Fitting a minibinder to an ArsR family regulator

How does a small protein grip a surface where charged and polar groups lie among nonpolar ones? Covering hydrocarbon is generally favourable, but every polar group taken out of water needs a suitable partner in return. Our target, an ArsR family transcriptional regulator from Aquificota, poses this problem to a helical binder of 93 residues. All structures and binding outcomes here are computed predictions, and none comes from an assay.

Target sequence: MVEVVSEEKLEAWAEFLKALAHPIRLRIISVLIEGRQCVKNLSELLHTSQPNVSQHLGILRNKGIVGCKRDGSIVCYYIKDERVLEIYKILSKEV

Starting binder: SMEFVVEVLKREEGFDFEDSLEELRDELQREIDELEEKEGPLSEDEKDNIIDHLLDEIMEKYYDVLEEAGPSDEEMYAFLERIYEFLMDFIEQ

A model of the two together, with the target as the first chain:
């Protein structure tokens, strides 16, 4: 017997999974997971332009997956939704 | 091109692209001035970080409208690239 999940929760889960479903966003996530606390210079690490990073980072931030911290001129990014860590672990398994 | 994004934002948010570029430039200058008053001269890398943050804030501000309208990845990139180049040209002078 499967528990009945509310339509509101199903919609939230779908939106969360849609936010992850892009190669560039998965690359951002992998870099942030490896950085642990706070990662700077994402465009440099990903070897891509800042507009490209901002586009996809905006999706991740708006869905609560990624957060940022600012201290003066220093801005760094981190994984905010810890469920992503478990999903990344599952995706990293060889089949 | 960025025209679809600009037209959507103009219709839904009253966004004027040229005025918005000027406001972003003014905001960039204000943040630089405030930090330099407190911490001393900023390096170019530090100014680049401020620009990166401003770009990220634009995406956060308009995300809901843009998600609903559904521009392509290329249209979004062109929009952000135009803003990024404007701000970079400003600080590189």
């Amino acid at each position: 017997m499967v528990e009945v999940v509310s339509e509101e929760k199903l919609e939230a889960w779908a939106e969360f999974l849609k936010a992850l479903a892009h190669p560039i966003r998965l690359r951002i996530i992998s870099v942030l997971i490896e950085g642990r606390q706070c990662v700077k210079n994402l465009s440099e690490l990903l070897h891509t332009s800042q507009p490209n990073v901002s586009q996809h980072l905006g999706i991740l931030r708006n869905k609560g997956i990624v957060g940022c911290k600012r201290d003066g001129s220093i801005v760094c990014y981190y994984i905010k939704d810890e469920r992503v860590l478990e999903i990344y672990k599952i995706l990293s398994k060889e089949v | 091109s960025m025209e679809f994004v600009v037209e959507v934002l103009k219709r839904e948010e009253g966004f004027d692209f040229e005025d918005s570029l000027e406001e972003l430039r003014d905001e960039l200058q204000r943040e630089i001035d405030e930090l330099e008053e407190k911490e001393g001269p900023l390096s170019e890398d530090e100014k680049d970080n401020i620009i990166d943050h401003l770009l990220d804030e634009i995406m956060e501000k308009y995300y809901d409208v843009l998600e609903e309208a559904g521009p392509s990845d290329e249209e979004m990139y062109a929009f952000l690239e135009r803003i990024y180049e404007f701000l970079m040209d400003f600080i590189e002078q």

Each step mutates the parent, meaning the best design so far, and is compared with it.

Should Y63H, in binder helix 3, bind worse than the starting parent?

Prediction: Yes, worse. The tyrosine lies against target G58, I59, N62 and K63, while histidine reaches only I59 and N62. The smaller, more polar ring probably covers this patch less well. We keep Y63.

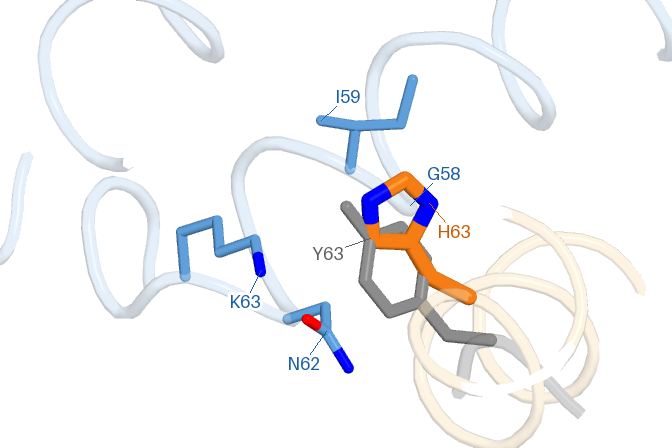
Y63H beside target G58, I59, N62 and K63, with the old side chain gray, the new one orange and the target's residues blue. The close-ups each come from a single predicted structure, whose polar contacts are dashed; some don't hold up in repeat predictions, and the text doesn't count them.

Does E60D, also in helix 3, give better affinity than the parent has?

Prediction: Yes, better affinity. Aspartate keeps the salt bridge to target R61 and adds a hydrogen bond to target N62, so the shorter acid seems to suit these surroundings. Elsewhere, binder D73 gains a hydrogen bond to target H22. E60D is carried forward.

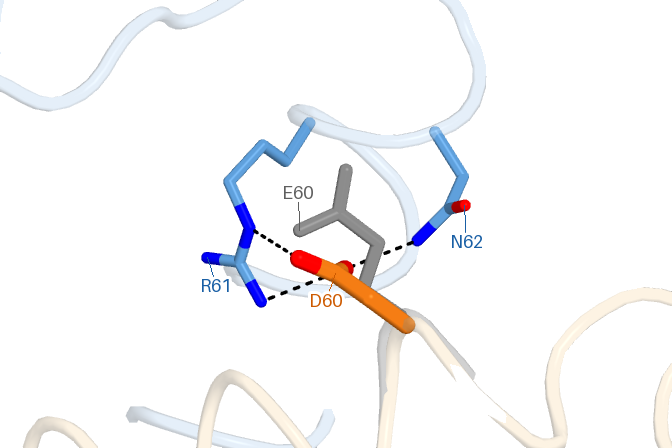
E60D with target R61 and N62.

Is binding gained or reduced with L35Y+D52N, in helices 2 and 3?

Prediction: Neither; it is about unchanged. Leucine has no steady partner, whereas tyrosine hydrogen-bonds to target R70 and the G72 backbone. The asparagine adds a bond to target Q50. However, binder N49 and D56 lose their bonds to target S73 and S54, which may cancel the gains. The parent stays.

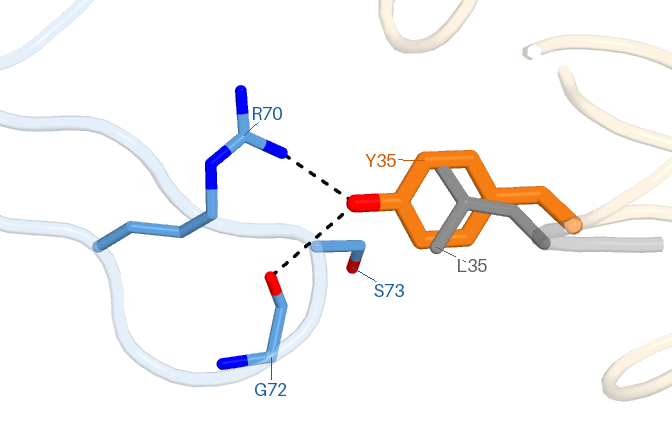
L35Y with target R70, G72 and S73.

Is binding enhanced by Y84K, in helix 4?

Prediction: No, greatly diminished. Tyrosine rests against target Q50 and P51; lysine retains only P51, and binder L55 loses touch with target Q50 and S54. A flexible, charged chain is probably a poor substitute for an aromatic face against proline. Y84 stays.

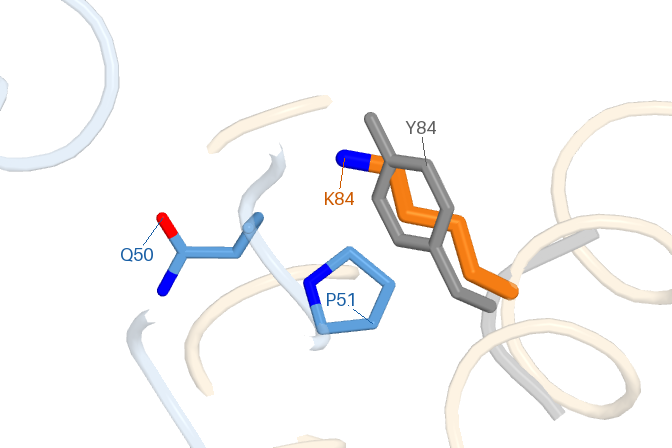
Y84K with target Q50 and P51.

Does D52T+D56K+E81K, in helices 3 and 4, favour or disfavour binding?

Prediction: It strongly disfavours binding. K56 gives up the aspartate's hydrogen bond to target S54 and brings positive charge close to target R61. Binder T52 hydrogen-bonds to target Q50, and position 81 still touches target P51. Repulsion is a plausible cause, though no mutation is isolated. All three are dropped.

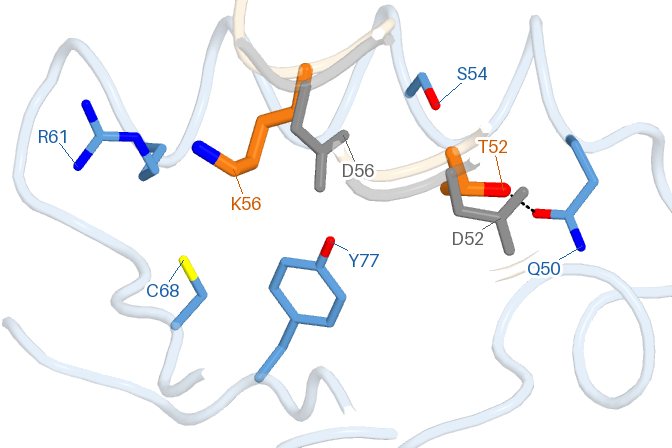
D56K and D52T with target Q50, S54, R61, C68 and Y77.

Would F4Y+S20A+D60E, spread over the first three helices, be a step backward?

Prediction: Yes, binding worsens. Positions 4 and 20 make no lasting contact with the target. Glutamate at 60 keeps the bridge to target R61 but loses the bond to N62, reversing the earlier gain and making it the likeliest cause. The parent stands.

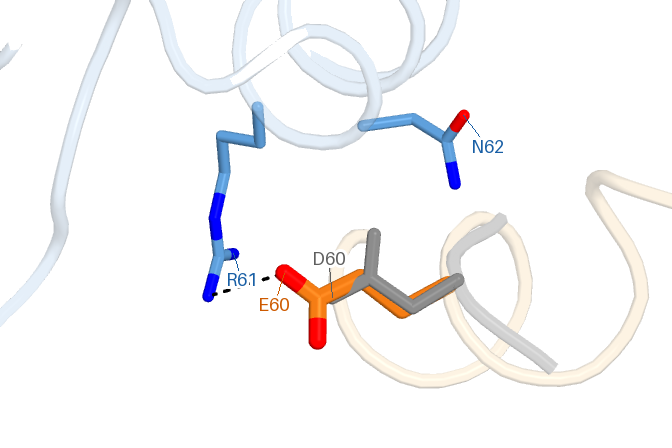
D60E with target R61 and N62.

Should F4Y alone, in helix 1, bind worse than the parent?

Prediction: No, about the same. Neither ring engages the target, which suggests that the previous loss comes from the other mutations. We retain F4.

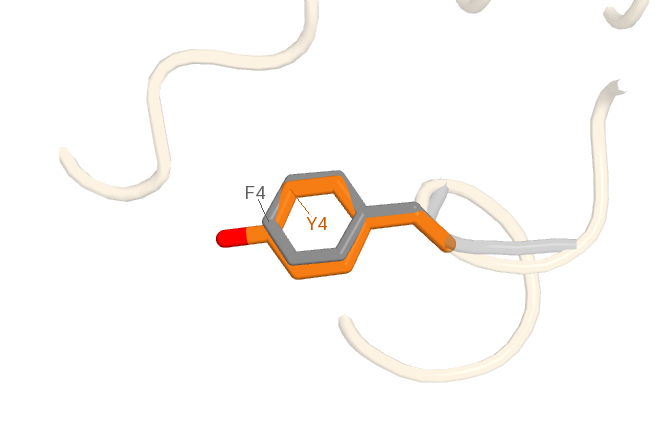
F4Y, with no target residue near enough to draw.

Does E31R+L35K+Y63H, in helices 2 and 3, give better affinity?

Prediction: No, far poorer affinity. This variant cannot be placed reliably on the target, so its contacts offer no explanation. In the parent, E31 and L35 lack steady partners, while Y63 covers target I59, N62 and K63. Y63H is unfavourable alone, and the added positive charges may compound that. None is kept.

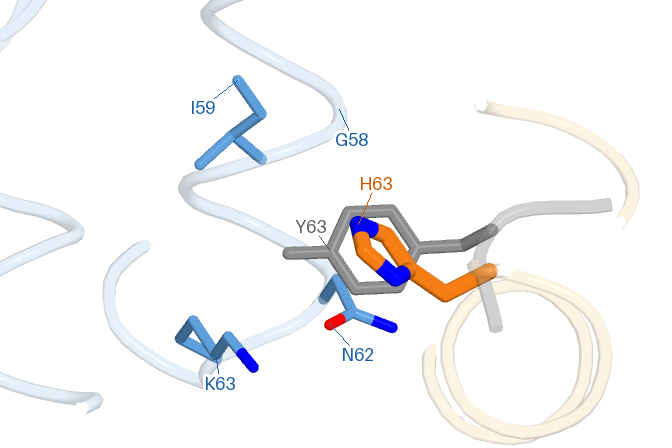
Y63H with target G58, I59, N62 and K63.

Is binding gained or reduced with E39L, in helix 2?

Prediction: Neither; it stays about level. Neither side chain holds a contact with the target. Elsewhere, a hydrogen bond to target S73 appears and one to S54 disappears. The parent is unchanged.

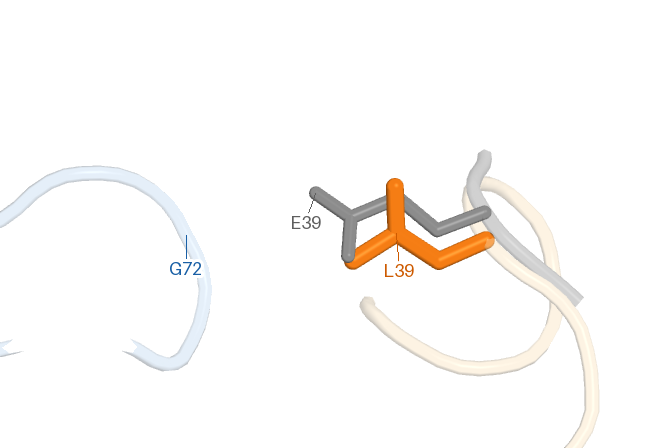
E39L with target G72.

Is binding enhanced by E31A+L35A+Y84K, in helices 2 and 4?

Prediction: No, sharply diminished. Where the parent's side chains have no steady contact, A31 grazes target R70 and A35 meets target G72. Position 84 again loses target Q50, and hydrogen bonds to target N62 and H22 vanish. Since Y84K alone causes a large drop, the alanines need not be at fault. We keep the parent.

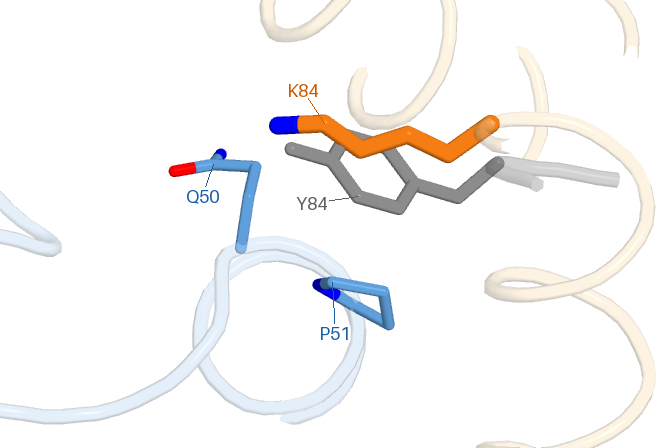
Y84K with target Q50 and P51.

Does D52E+H53Y, at neighbouring positions in helix 3, favour or disfavour binding?

Prediction: It favours binding. The longer acid still touches target Q50 and now reaches target Y77, forming a hydrogen bond. Tyrosine at 53 lies against target R70 without the histidine's hydrogen bond. Either the added reach or the broader ring could be responsible, and both mutations enter the parent.

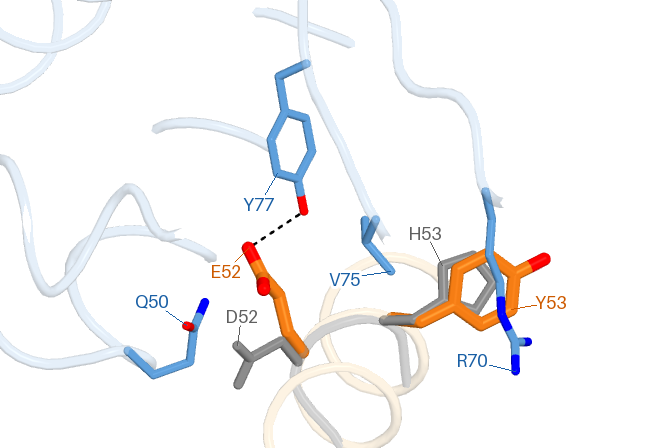
D52E and H53Y with target Q50, R70, V75 and Y77.

Would D56V+D60E+Y77N, in helices 3 and 4, set the binder back?

Prediction: No, it is a step forward. Position 56 trades polar links to target R61 and Y77 for close packing against target S54, L57 and Y77. Binder E60 maintains its salt bridge to target R61 and lies along G58 and N62. Binder N77 exchanges the tyrosine's contacts with target S49, P51 and N52 for a hydrogen bond to the N52 backbone. Valine may be less costly to bury than aspartate, but the credit belongs to the set, which is carried forward.

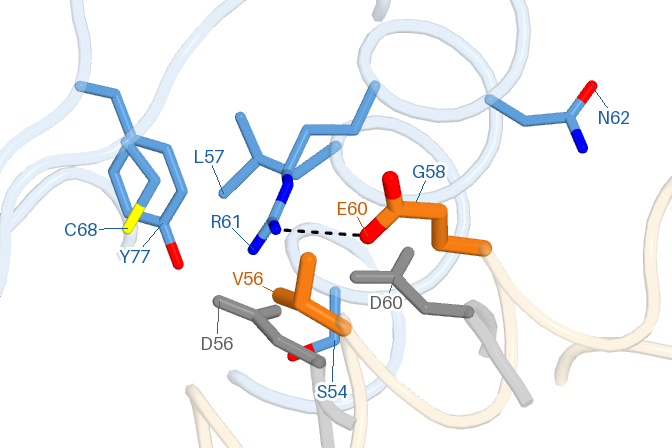
D56V and D60E with target S54, L57, G58, R61, N62, C68 and Y77.

Should Y53H, in helix 3, bind worse than this parent?

Prediction: No, about the same. Tyrosine touches target C68, R70 and V75; histidine keeps V75 and hydrogen-bonds to target Y77. The new bond may offset the lost packing. Y53 stays.

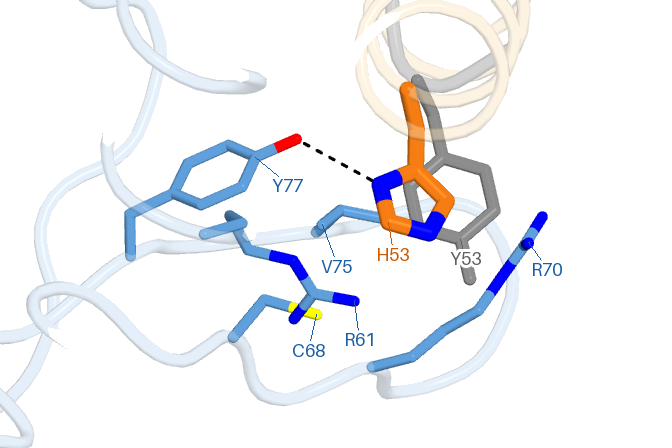
Y53H with target R61, C68, R70, V75 and Y77.

Does E81D, in helix 4, give better affinity?

Prediction: No, about equal affinity. Both acids sit against target P51, so length appears to matter little here. We retain E81.

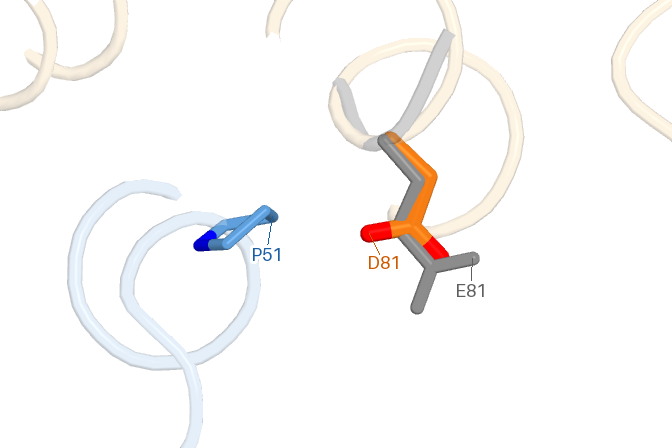
E81D with target P51.

Is binding gained or reduced with E52D, in helix 3?

Prediction: Gained. In this parent, glutamate makes only a backbone hydrogen bond with target S54. Aspartate preserves it, nestles against target V39 and Q50, and hydrogen-bonds to Q50. Binder D45 also gains a salt bridge to target K40. The shorter acid seems to fit more closely, a reminder that a mutation carried forward in a group need not be the best choice at its position. E52D is kept.

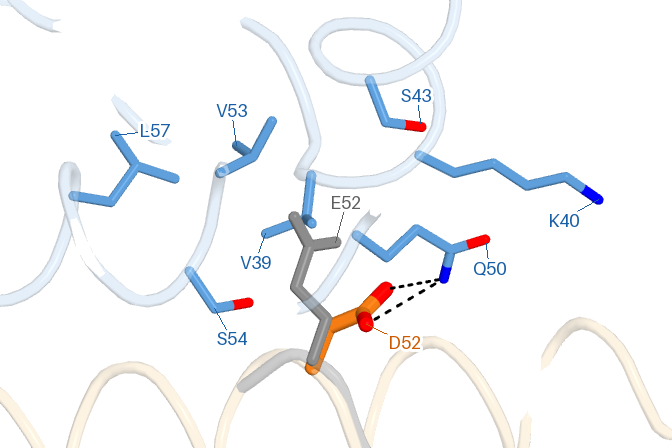
E52D with nearby target residues including V39, K40, Q50 and S54.

Is binding enhanced by E22L+Y53H+E60D, in helices 2 and 3?

Prediction: No, essentially unaltered. Position 22 has no steady partner either way. Histidine at 53 gives up target R70 but bonds to target Y77, and aspartate at 60 loses target G58 while keeping R61 and N62. The earlier advantage of D60 is not evident in this company. The parent stands.

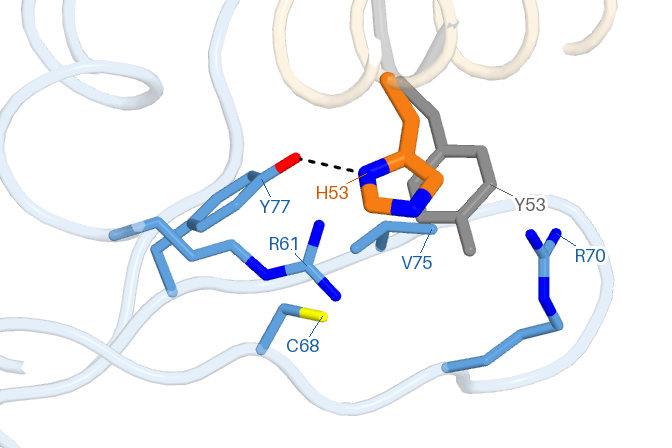
Y53H with target R61, C68, R70, V75 and Y77.

The best design overall is therefore the one produced by E52D. Positions 52 and 60 have returned to their starting residues, so it differs from the start by H53Y+D56V+Y77N. It is predicted to bind far better than the start, and its interface is modelled with confidence.

Final binder: SMEFVVEVLKREEGFDFEDSLEELRDELQREIDELEEKEGPLSEDEKDNIIDYLLVEIMEKYYDVLEEAGPSDEEMNAFLERIYEFLMDFIEQ

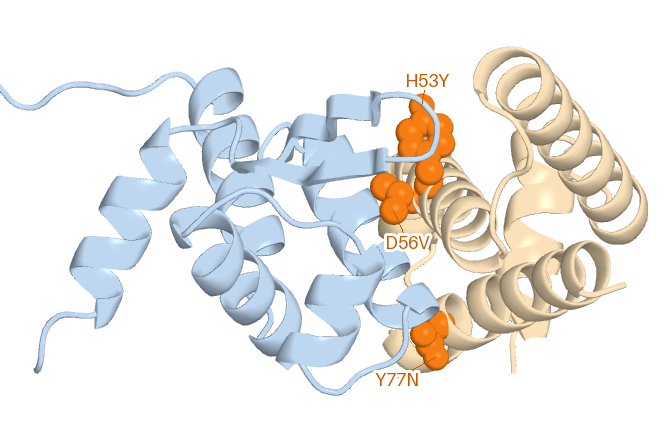
The final complex, with the target pale blue, the binder pale orange and the side chains that differ from the start as orange spheres.

What, then, does this target want? The predictions favour an interface carried mainly by binder helices 3 and 4. They favour tyrosine at 63, against target I59, N62 and K63, and at 84, against target Q50 and P51. Between these, they prefer a short acid at 52 to meet target Q50, and an acid at 60 to pair with target R61, its best length apparently depending on its neighbours. Compact, nonpolar valine at 56 and asparagine at 77 are favoured together with E60, though their separate contributions are unknown. Position 53 accepts tyrosine or histidine, and 81 accepts either acid.

The predictions argue against histidine at 63, lysine at 84 and, less certainly, positive charge at 56 beside target R61. They offer little reward for mutations away from the contact surface, or for hydrogen bonds won at the cost of others.